Q: The target is a rhodanese-related sulfurtransferase from Candidatus Babela massiliensis.

Target sequence: MSLSKCMWRANHSEINKSDKEQFYKKLYLINVNDQNLFNDARIKGSINLAFNEIENKVKNLNKDFKTIVYCTDYACTESDRVAKVLKNLGFKNVLIYRGGIQEWYQLSLKDPKDYPFEGPATTKFLKRPIEKMDSDLNSNEIQIINAQDLSKLLKISANK

Starting minibinder sequence: QSSEEELKKAEEKIAELQKELKKIFENVSDKEILLYARVARQHLETLINKEKAGKISMKEMKKYLSIITSELKDVKEFIEEKQ

In silico complex, binder last:
């Protein structure tokens, strides 16, 4: 009944496009910035999920997938807030990338193959010296991933 | 003069930055300018949340204030460029 309809529509024209919607295998890469900031600068293959929209937009996602959340830079804790909500909703493997899009952008200028980036990158904050903050690791139970390990993970997870 | 006076100065600066950002979002409609302002607002919200939780040192608070002030300078310069 419902499965038949889904397979029928996928057989029509969506089969050729469905693989493009899943950039990474068994992995979600979540940008928690507002849509305007996301459109300006993002890690290639990111999903944009603003904090106020999380519960509605994630209910159909696979909670067994490794899930990476990031925001603008080390000074942003919105990724921590989103990660906590995702864990409370049952996501089993949530990690935070603290360097955010600022660090990733600067790495992409040096090594675009290892740090794929998308967007016109129009804001000056992307080019400012990276300011690391004091770690909150002792107050958080959520795992942290650095840029180099994230790059490695995305390469092995890509659908290419 | 103590950490109490430094905290009071920092909280006054936070309130000043909040008012400044509120005026920008109320009076500016240019989407490119507002993109810059959204970055500053996000950092200020982070600072306020950390202060309310009591989980920020004065050194780190001053670092946030410096970042936000610089970002707001960029916004004002962009406004002047478009006038």
């Amino acid at each position: 009944m419902s499965l038949s309809k889904c397979m029928w529509r996928a057989n029509h024209s969506e089969i050729n496009k469905s693989d493009k919607e899943q950039f990474y295998k068994k992995l979600y890469l979540i940008n928690v910035n507002d849509q305007n900031l996301f459109n300006d600068a993002r890690i290639k293959g990111s999903i944009n999920l603003a904090f106020n929209e999380i519960e509605n937009k994630v209910k159909n996602l696979n909670k067994d997938f490794k899930t990476i959340v990031y925001c603008t830079d080390y000074a942003c804790t919105e990724s921590d807030r989103v990660a906590k909500v995702l864990k409370n909703l049952g996501f089993k493997n949530v990690l935070i990338y603290r360097g955010g899009i600022q660090e990733w952008y600067q790495l992409s200028l040096k090594d675009p193959k290892d740090y794929p980036f998308e967007g016109p990158a129009t804001t000056k904050f992307l080019k400012r010296p990276i300011e690391k903050m004091d770690s909150d690791l002792n107050s958080n139970e959520i795992q942290i991933i650095n840029a180099q390990d994230l790059s490695k993970l995305l390469k092995i997870s890509a659908n290419k | 003069q103590s950490s109490e006076e430094e905290l009071k100065k920092a909280e006054e600066k936070i309130a000043e930055l909040q008012k400044e950002l509120k005026k920008i979002f109320e009076n500016v409609s240019d989407k490119e300018i507002l993109l810059y302002a959204r970055v500053a607002r996000q950092h200020l919200e982070t600072l306020i949340n950390k202060e309310k939780a009591g989980k920020i040192s004065m050194k780190e608070m001053k670092k946030y204030l410096s970042i936000i002030t610089s970002e707001l300078k960029d916004v004002k310069e962009f406004i002047e460029e478009k006038q």

A: All structures and binding effects here are computed rather than measured, so they may be mistaken.

Q: In the first trial, is the binder's Tyr36Lys/Ser57Asn/Tyr64Phe variant worse at binding than the starting design?

A: Yes, it is predicted to be far worse. Binder Tyr36 and Tyr64 originally hydrogen-bond to the backbones of target Thr122 and Ala75, respectively, while loop residue Ser57 has no steady partner. The variant cannot be placed reliably, so blaming the lost hydroxyls is only an inference. The start remains the working design.

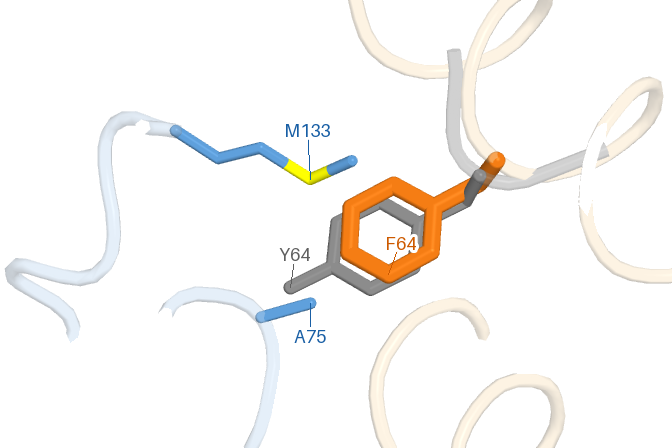
Tyr64Phe, with the old side chain in gray, the new one in orange, and target Ala75 and Met133 in blue. Each close-up shows one of several predicted models, with close polar atoms joined by dashes; the description keeps to bonds found in a majority of the models.

Q: Is Ser70Gly a gain, a loss or neutral for binding?

A: Neutral, as modelled, and it is not kept. Glycine gives up a hydrogen bond from binder helix 3 to target Arg128, but binder Glu71 forms a salt bridge with that arginine, which may compensate.

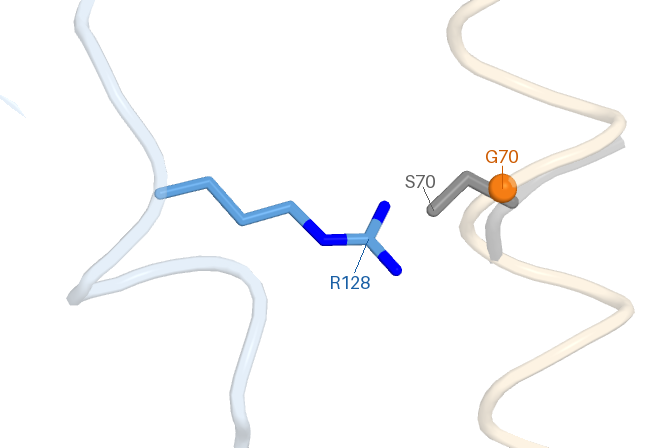
Ser70Gly beside target Arg128.

Q: Does Lys50Pro improve on the working design?

A: No, predicted binding declines. Binder Lys50 only grazes target Thr77 and Asp136, and proline holds no lasting contact. Lacking a backbone NH, proline probably disturbs binder helix 2, outweighing a new hydrogen bond from binder Gln42 to target Asn33.

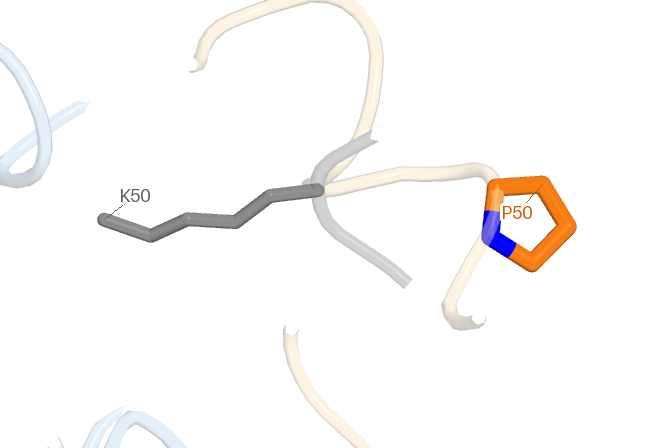
Lys50Pro, with the old binder laid onto the new pose and no target residue near enough to draw.

Q: How does Glu71Asp rate as a mutation?

A: Strongly beneficial, by prediction, and it enters the working design. On binder helix 3, Glu71 merely brushes target Phe125 and Arg128, whereas Asp71 makes a salt bridge with Arg128. Binder Arg38 also gains contact with target Asn36. Being one methylene shorter, aspartate may hold its charge in a better place for the arginine, with less flexibility to lose.

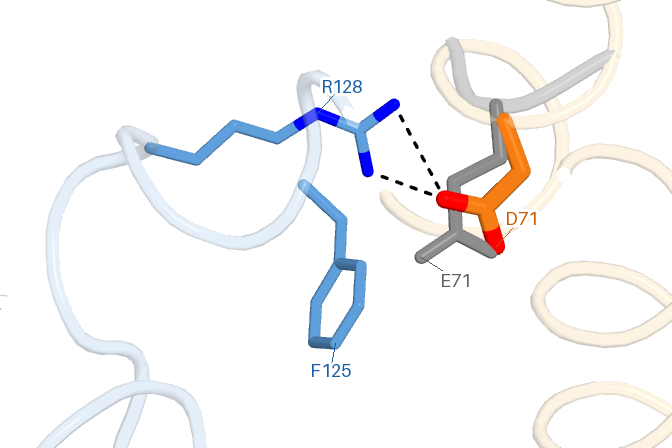
Glu71Asp near target Phe125 and Arg128, with the old binder laid onto the new pose.

Q: Is Leu35Met/Asp71Arg/Asp74Glu worse than this new working design?

A: Yes, computed binding is far worse. Binder Leu35 lies against target Asn36, Leu37, Asp40 and Thr123, of which methionine keeps only Leu37. Binder Arg71 pairs with target Asp73 instead of Arg128, although binder Glu74 preserves its own bridge to Arg128. The binder shifts, and its Val39 leaves target Phe125. The charge reversal is a plausible cause, but it is not isolated from the other mutations.

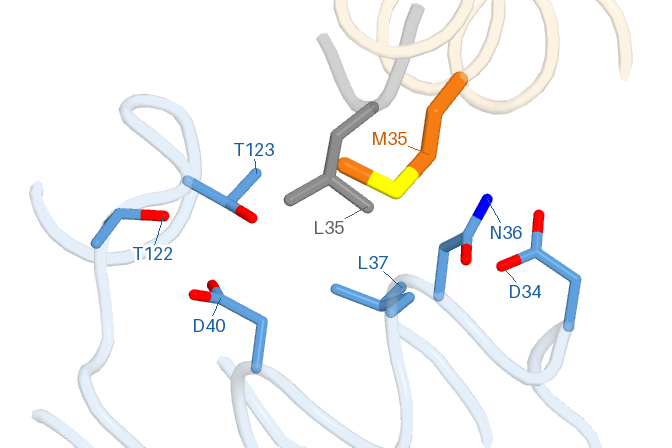
Leu35Met among target Asn36, Leu37, Asp40 and Thr123.

Q: Which label fits Lys55Asp: gain, loss or neutral?

A: Neutral is the prediction, so lysine stays. In a binder loop, Lys55 touches target Leu137 and makes a backbone hydrogen bond to target Ser135. Aspartate loses both, while binder Lys63 gains contact with target Glu131. The loop's contacts seem minor or easily offset.

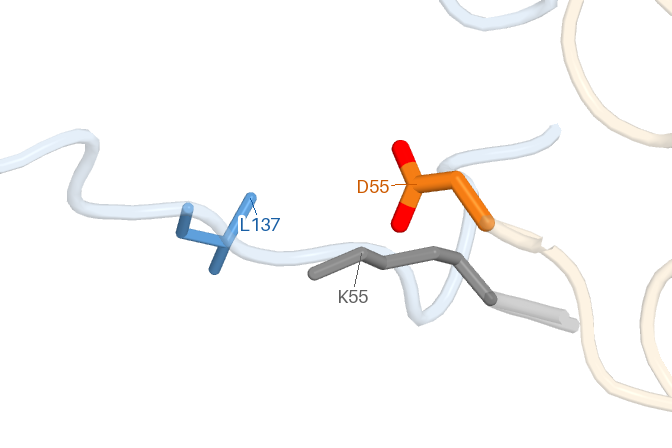
Lys55Asp next to target Leu137.

Q: Does binding improve with Lys63Gln?

A: No, it is expected to be on a par, and the working design stands. Either binder residue hydrogen-bonds to the backbone of target Lys132 and rests against Met133, suggesting that a neutral donor can do this job. A new salt bridge from binder Lys59 to target Asp134 brings no evident net benefit.

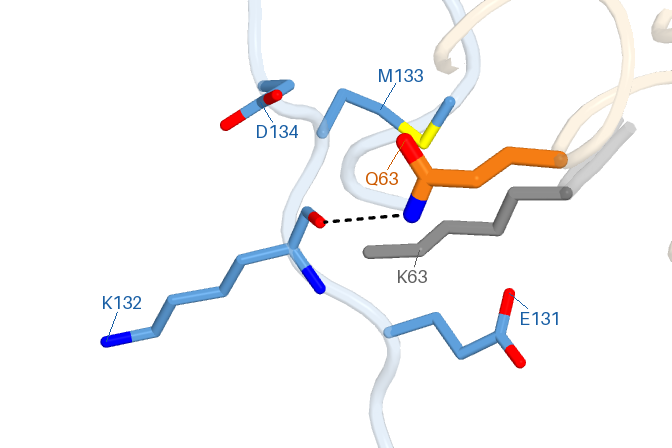
Lys63Gln alongside target Glu131, Lys132, Met133 and Asp134.

Q: What is the rating for Lys55Gln/Lys63Glu/Tyr64Phe?

A: Very harmful, according to the prediction. Binder Gln55 lets go of target Ser135 and Leu137. Binder Glu63 and Phe64 still touch target Met133, but neither side chain can donate a hydrogen bond, and their respective bonds to the backbones of target Lys132 and Ala75 vanish. Packing alone seems a poor substitute, though the loss cannot be assigned to one mutation.

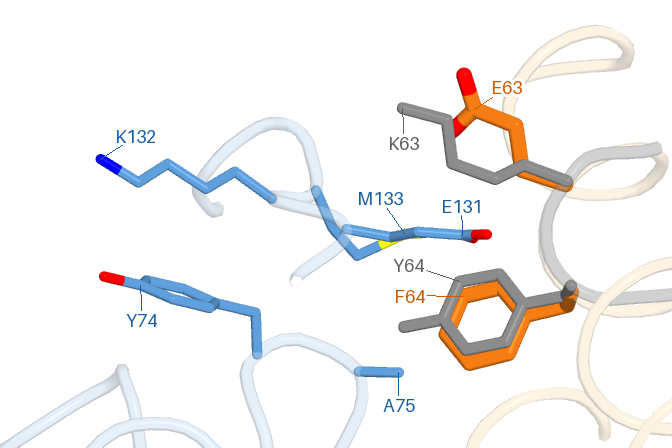
Tyr64Phe and Lys63Glu with target Ala75, Lys132 and Met133.

Q: Is the Ser70Asp variant worse at binding?

A: No, it is modelled as equivalent, and serine is retained. In the working design, binder position 70 hydrogen-bonds to target Arg128 through its own backbone. Aspartate does the same, which may be why the swap matters little.

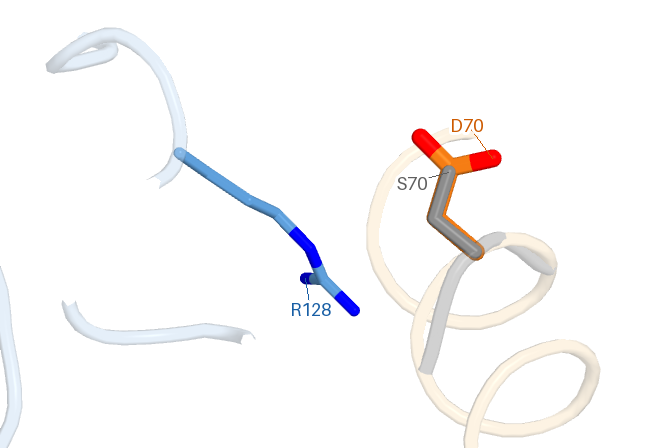
Ser70Asp near target Arg128.

Q: Gain, loss or neutral for Thr46Asn/Lys50Gln/Glu60Trp?

A: A predicted loss. Binder Thr46 gives up its hydrogen bond to the backbone of target Ala75, and binder positions 50 and 60 both lose theirs to target Ser135. The tryptophan spreads across target Lys132, Met133 and Asp134 and bonds to Asp134, while binder Lys63 trades its bond to target Lys132 for a salt bridge with Glu131. The added bulk apparently does not repay the disrupted polar network.

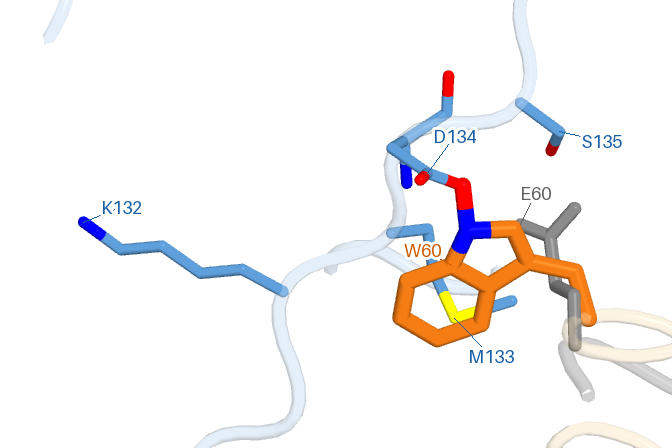
Glu60Trp beside target Lys132, Met133, Asp134 and Ser135.

Q: Compared with the working design, does Lys59Arg/Lys63Ala/Ser70Phe bind better?

A: No, computed binding declines. Binder position 59 still has no steady partner, and Phe70 keeps the backbone bond to target Arg128. Binder Ala63 touches target Met133 but cannot bond to the Lys132 backbone, and binder Glu60 slips off Met133. A looser hold on this target loop is a likely explanation, though the mutations are not separated.

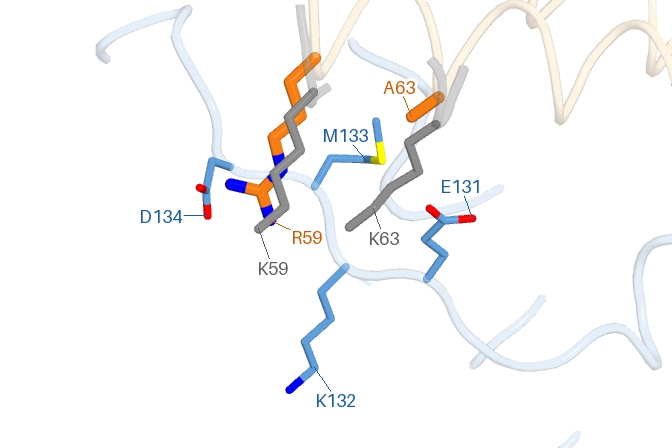
Lys63Ala and Lys59Arg with the target stretch from Glu131 to Asp134.

Q: How would you rate Leu35Tyr/Val39Phe/Glu60Tyr?

A: Most likely very harmful, going by the prediction. Beforehand, binder Leu35 fits against the patch around target Leu37, binder Val39 meets target Phe125, and binder Glu60 hydrogen-bonds to target Asp134 and Ser135. Aromatic rings may be too large for these sites, but no dependable arrangement of the complex emerges to confirm that.

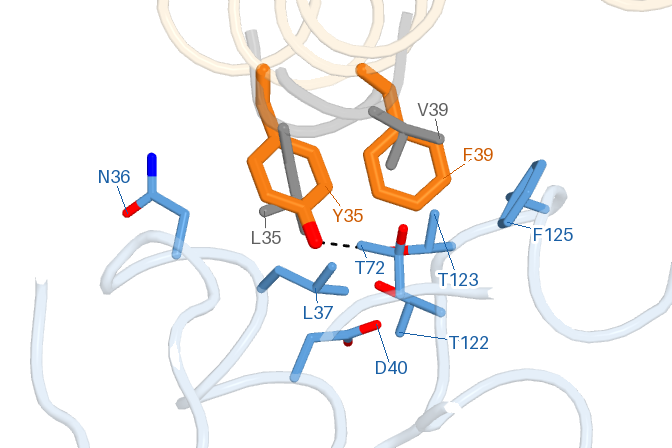
Leu35Tyr and Val39Phe with target Asn36, Leu37, Asp40, Thr123 and Phe125.

Q: Does Gln18Ile/Val39Ser/Lys59Glu bind worse than the working design?

A: Yes, it is expected to be far worse. Binder positions 18 and 59 make no stable target contact before or after. At binder position 39, valine's hydrophobic contact with target Phe125 gives way to a small polar serine that only skims Phe125 and Leu37. That is the most direct suspect, but binder Lys63 also loses its bond to target Lys132, so indirect effects may contribute.

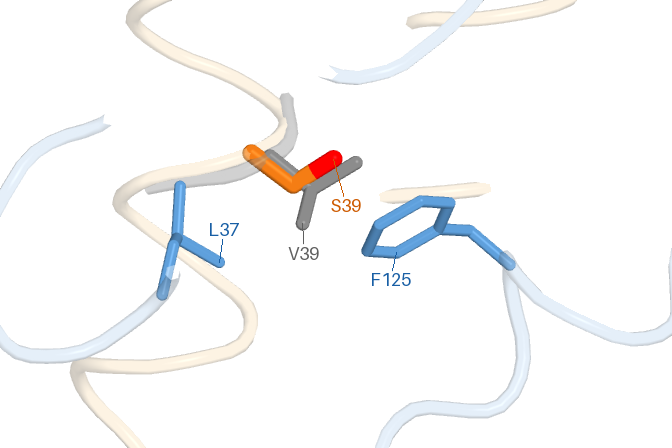
Val39Ser with target Leu37 and Phe125.

Q: Does Glu60Thr/Ile67Tyr/Asp71Glu count as a gain, a loss or neutral?

A: A loss, as computed. Binder Thr60 hydrogen-bonds to target Asp134 and Asp136, and binder Tyr67 reaches target Asp73, where isoleucine made only glancing contacts nearby. However, binder Glu71 lacks the salt bridge to target Arg128 and sits near the like-charged Asp73. The binder moves, and its Tyr36 exchanges a bond to target Thr122 for one to Arg128. The new bonds seem not to make up for the displaced ones.

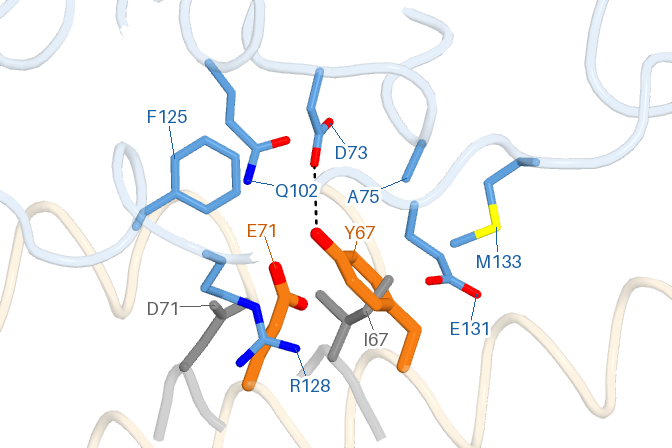
Ile67Tyr and Asp71Glu among target Asp73, Ala75, Arg128, Glu131 and Met133.

Q: Has binding improved in the Arg41Gln version?

A: No, predicted binding is about level, and the mutation is not adopted. Neither residue at this spot on binder helix 2 engages the target consistently, so there seems little to gain or lose.

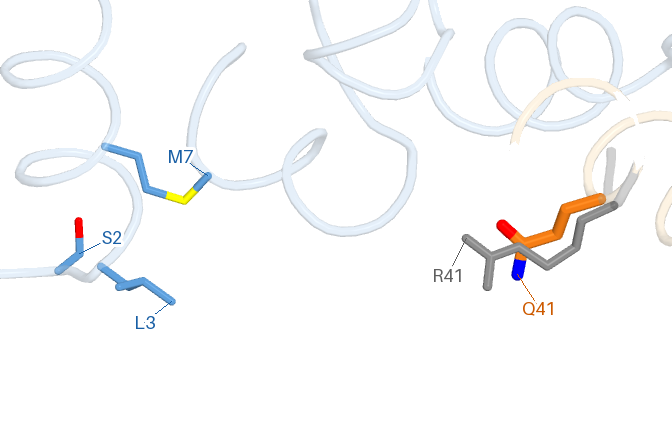
Arg41Gln with target Ser2, Leu3 and Met7.

Q: How does Arg38Met/Lys50Ala/Lys52Arg rate?

A: Most likely neutral, as modelled, so the working design is unchanged. Binder Met38 loses the salt bridge to target Asp34 but lies against Asp34, Asn36 and Leu37. Binder Ala50 drops the hydrogen bond to target Ser135, and binder position 52 stays unengaged. Those polar links may be dispensable, or offset by new contact between binder Tyr64 and target Leu137.

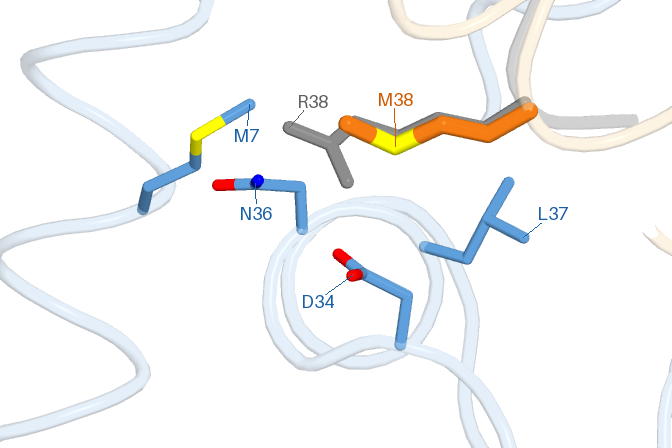
Arg38Met near target Asp34, Asn36 and Leu37.

Q: Is Tyr36Asn/Ser66Arg/Ser70Glu worse at binding than the working design?

A: No, it is predicted to be better, and all three mutations are kept. Binder Asn36 still touches target Thr123 and hydrogen-bonds to the backbone of Lys124 instead of Thr122. Binder Arg66 forms a salt bridge with target Glu131, where serine had no regular partner. Binder Glu70 keeps the backbone bond to target Arg128 but approaches Glu131, a repulsion that the new arginine may soften. At target Lys124, a salt bridge from binder Glu77 goes and contact with binder Phe78 appears. The credit belongs to the combination.

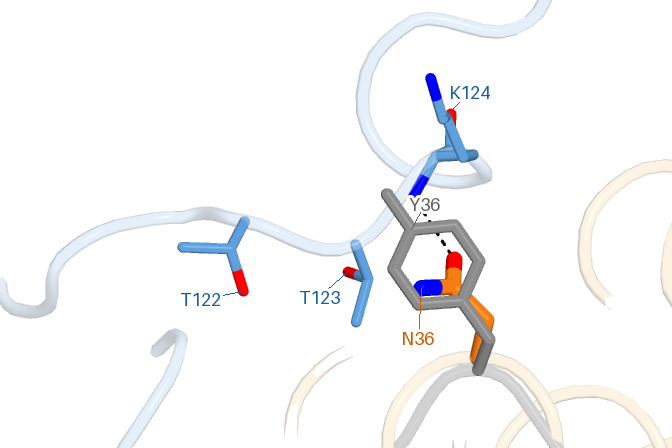
Tyr36Asn beside target Thr122, Thr123 and Lys124.

Q: Which design is best overall?

A: The one carrying Tyr36Asn/Ser66Arg/Ser70Glu/Glu71Asp. It is predicted to bind far better than the start, with a confidently modelled interface.

Final sequence: QSSEEELKKAEEKIAELQKELKKIFENVSDKEILLNARVARQHLETLINKEKAGKISMKEMKKYLRIITEDLKDVKEFIEEKQ

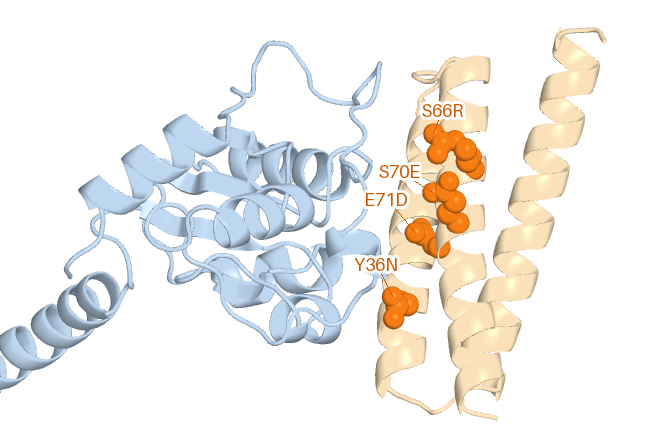
The whole final complex, with the target in pale blue, the binder in pale orange and side chains that differ from the start as orange spheres.

Q: What does this target want from a binder?

A: The predictions favor an interface built on binder helices 2 and 3. The clearest preference is a short acid at binder position 71, joining Asp74 in pairing with target Arg128. Along the same helix, they favor donors to the target backbone: lysine or glutamine at binder position 63 for target Lys132, and probably tyrosine at 64 for target Ala75. Binder Glu60 holds target Asp134 and Ser135, and binder Arg66 opposite target Glu131 is favored in the company of binder Asn36 and Glu70.

On helix 2, the predictions favor modest aliphatic side chains, with binder Leu35 against target Leu37 and binder Val39 against target Phe125. Binder Gln42, His43 and Thr46 add hydrogen bonds to target Thr72, Asp73 and Thr77, though the first two are never varied. Binder positions 38, 41, 55 and 70 tolerate at least some change.

The predictions argue against proline at binder position 50. On the less direct evidence of combined mutations, they also discourage aromatic bulk at binder positions 35, 39 and 60, serine at 39, a positive charge at 71, and removing the donors at 63 and 64.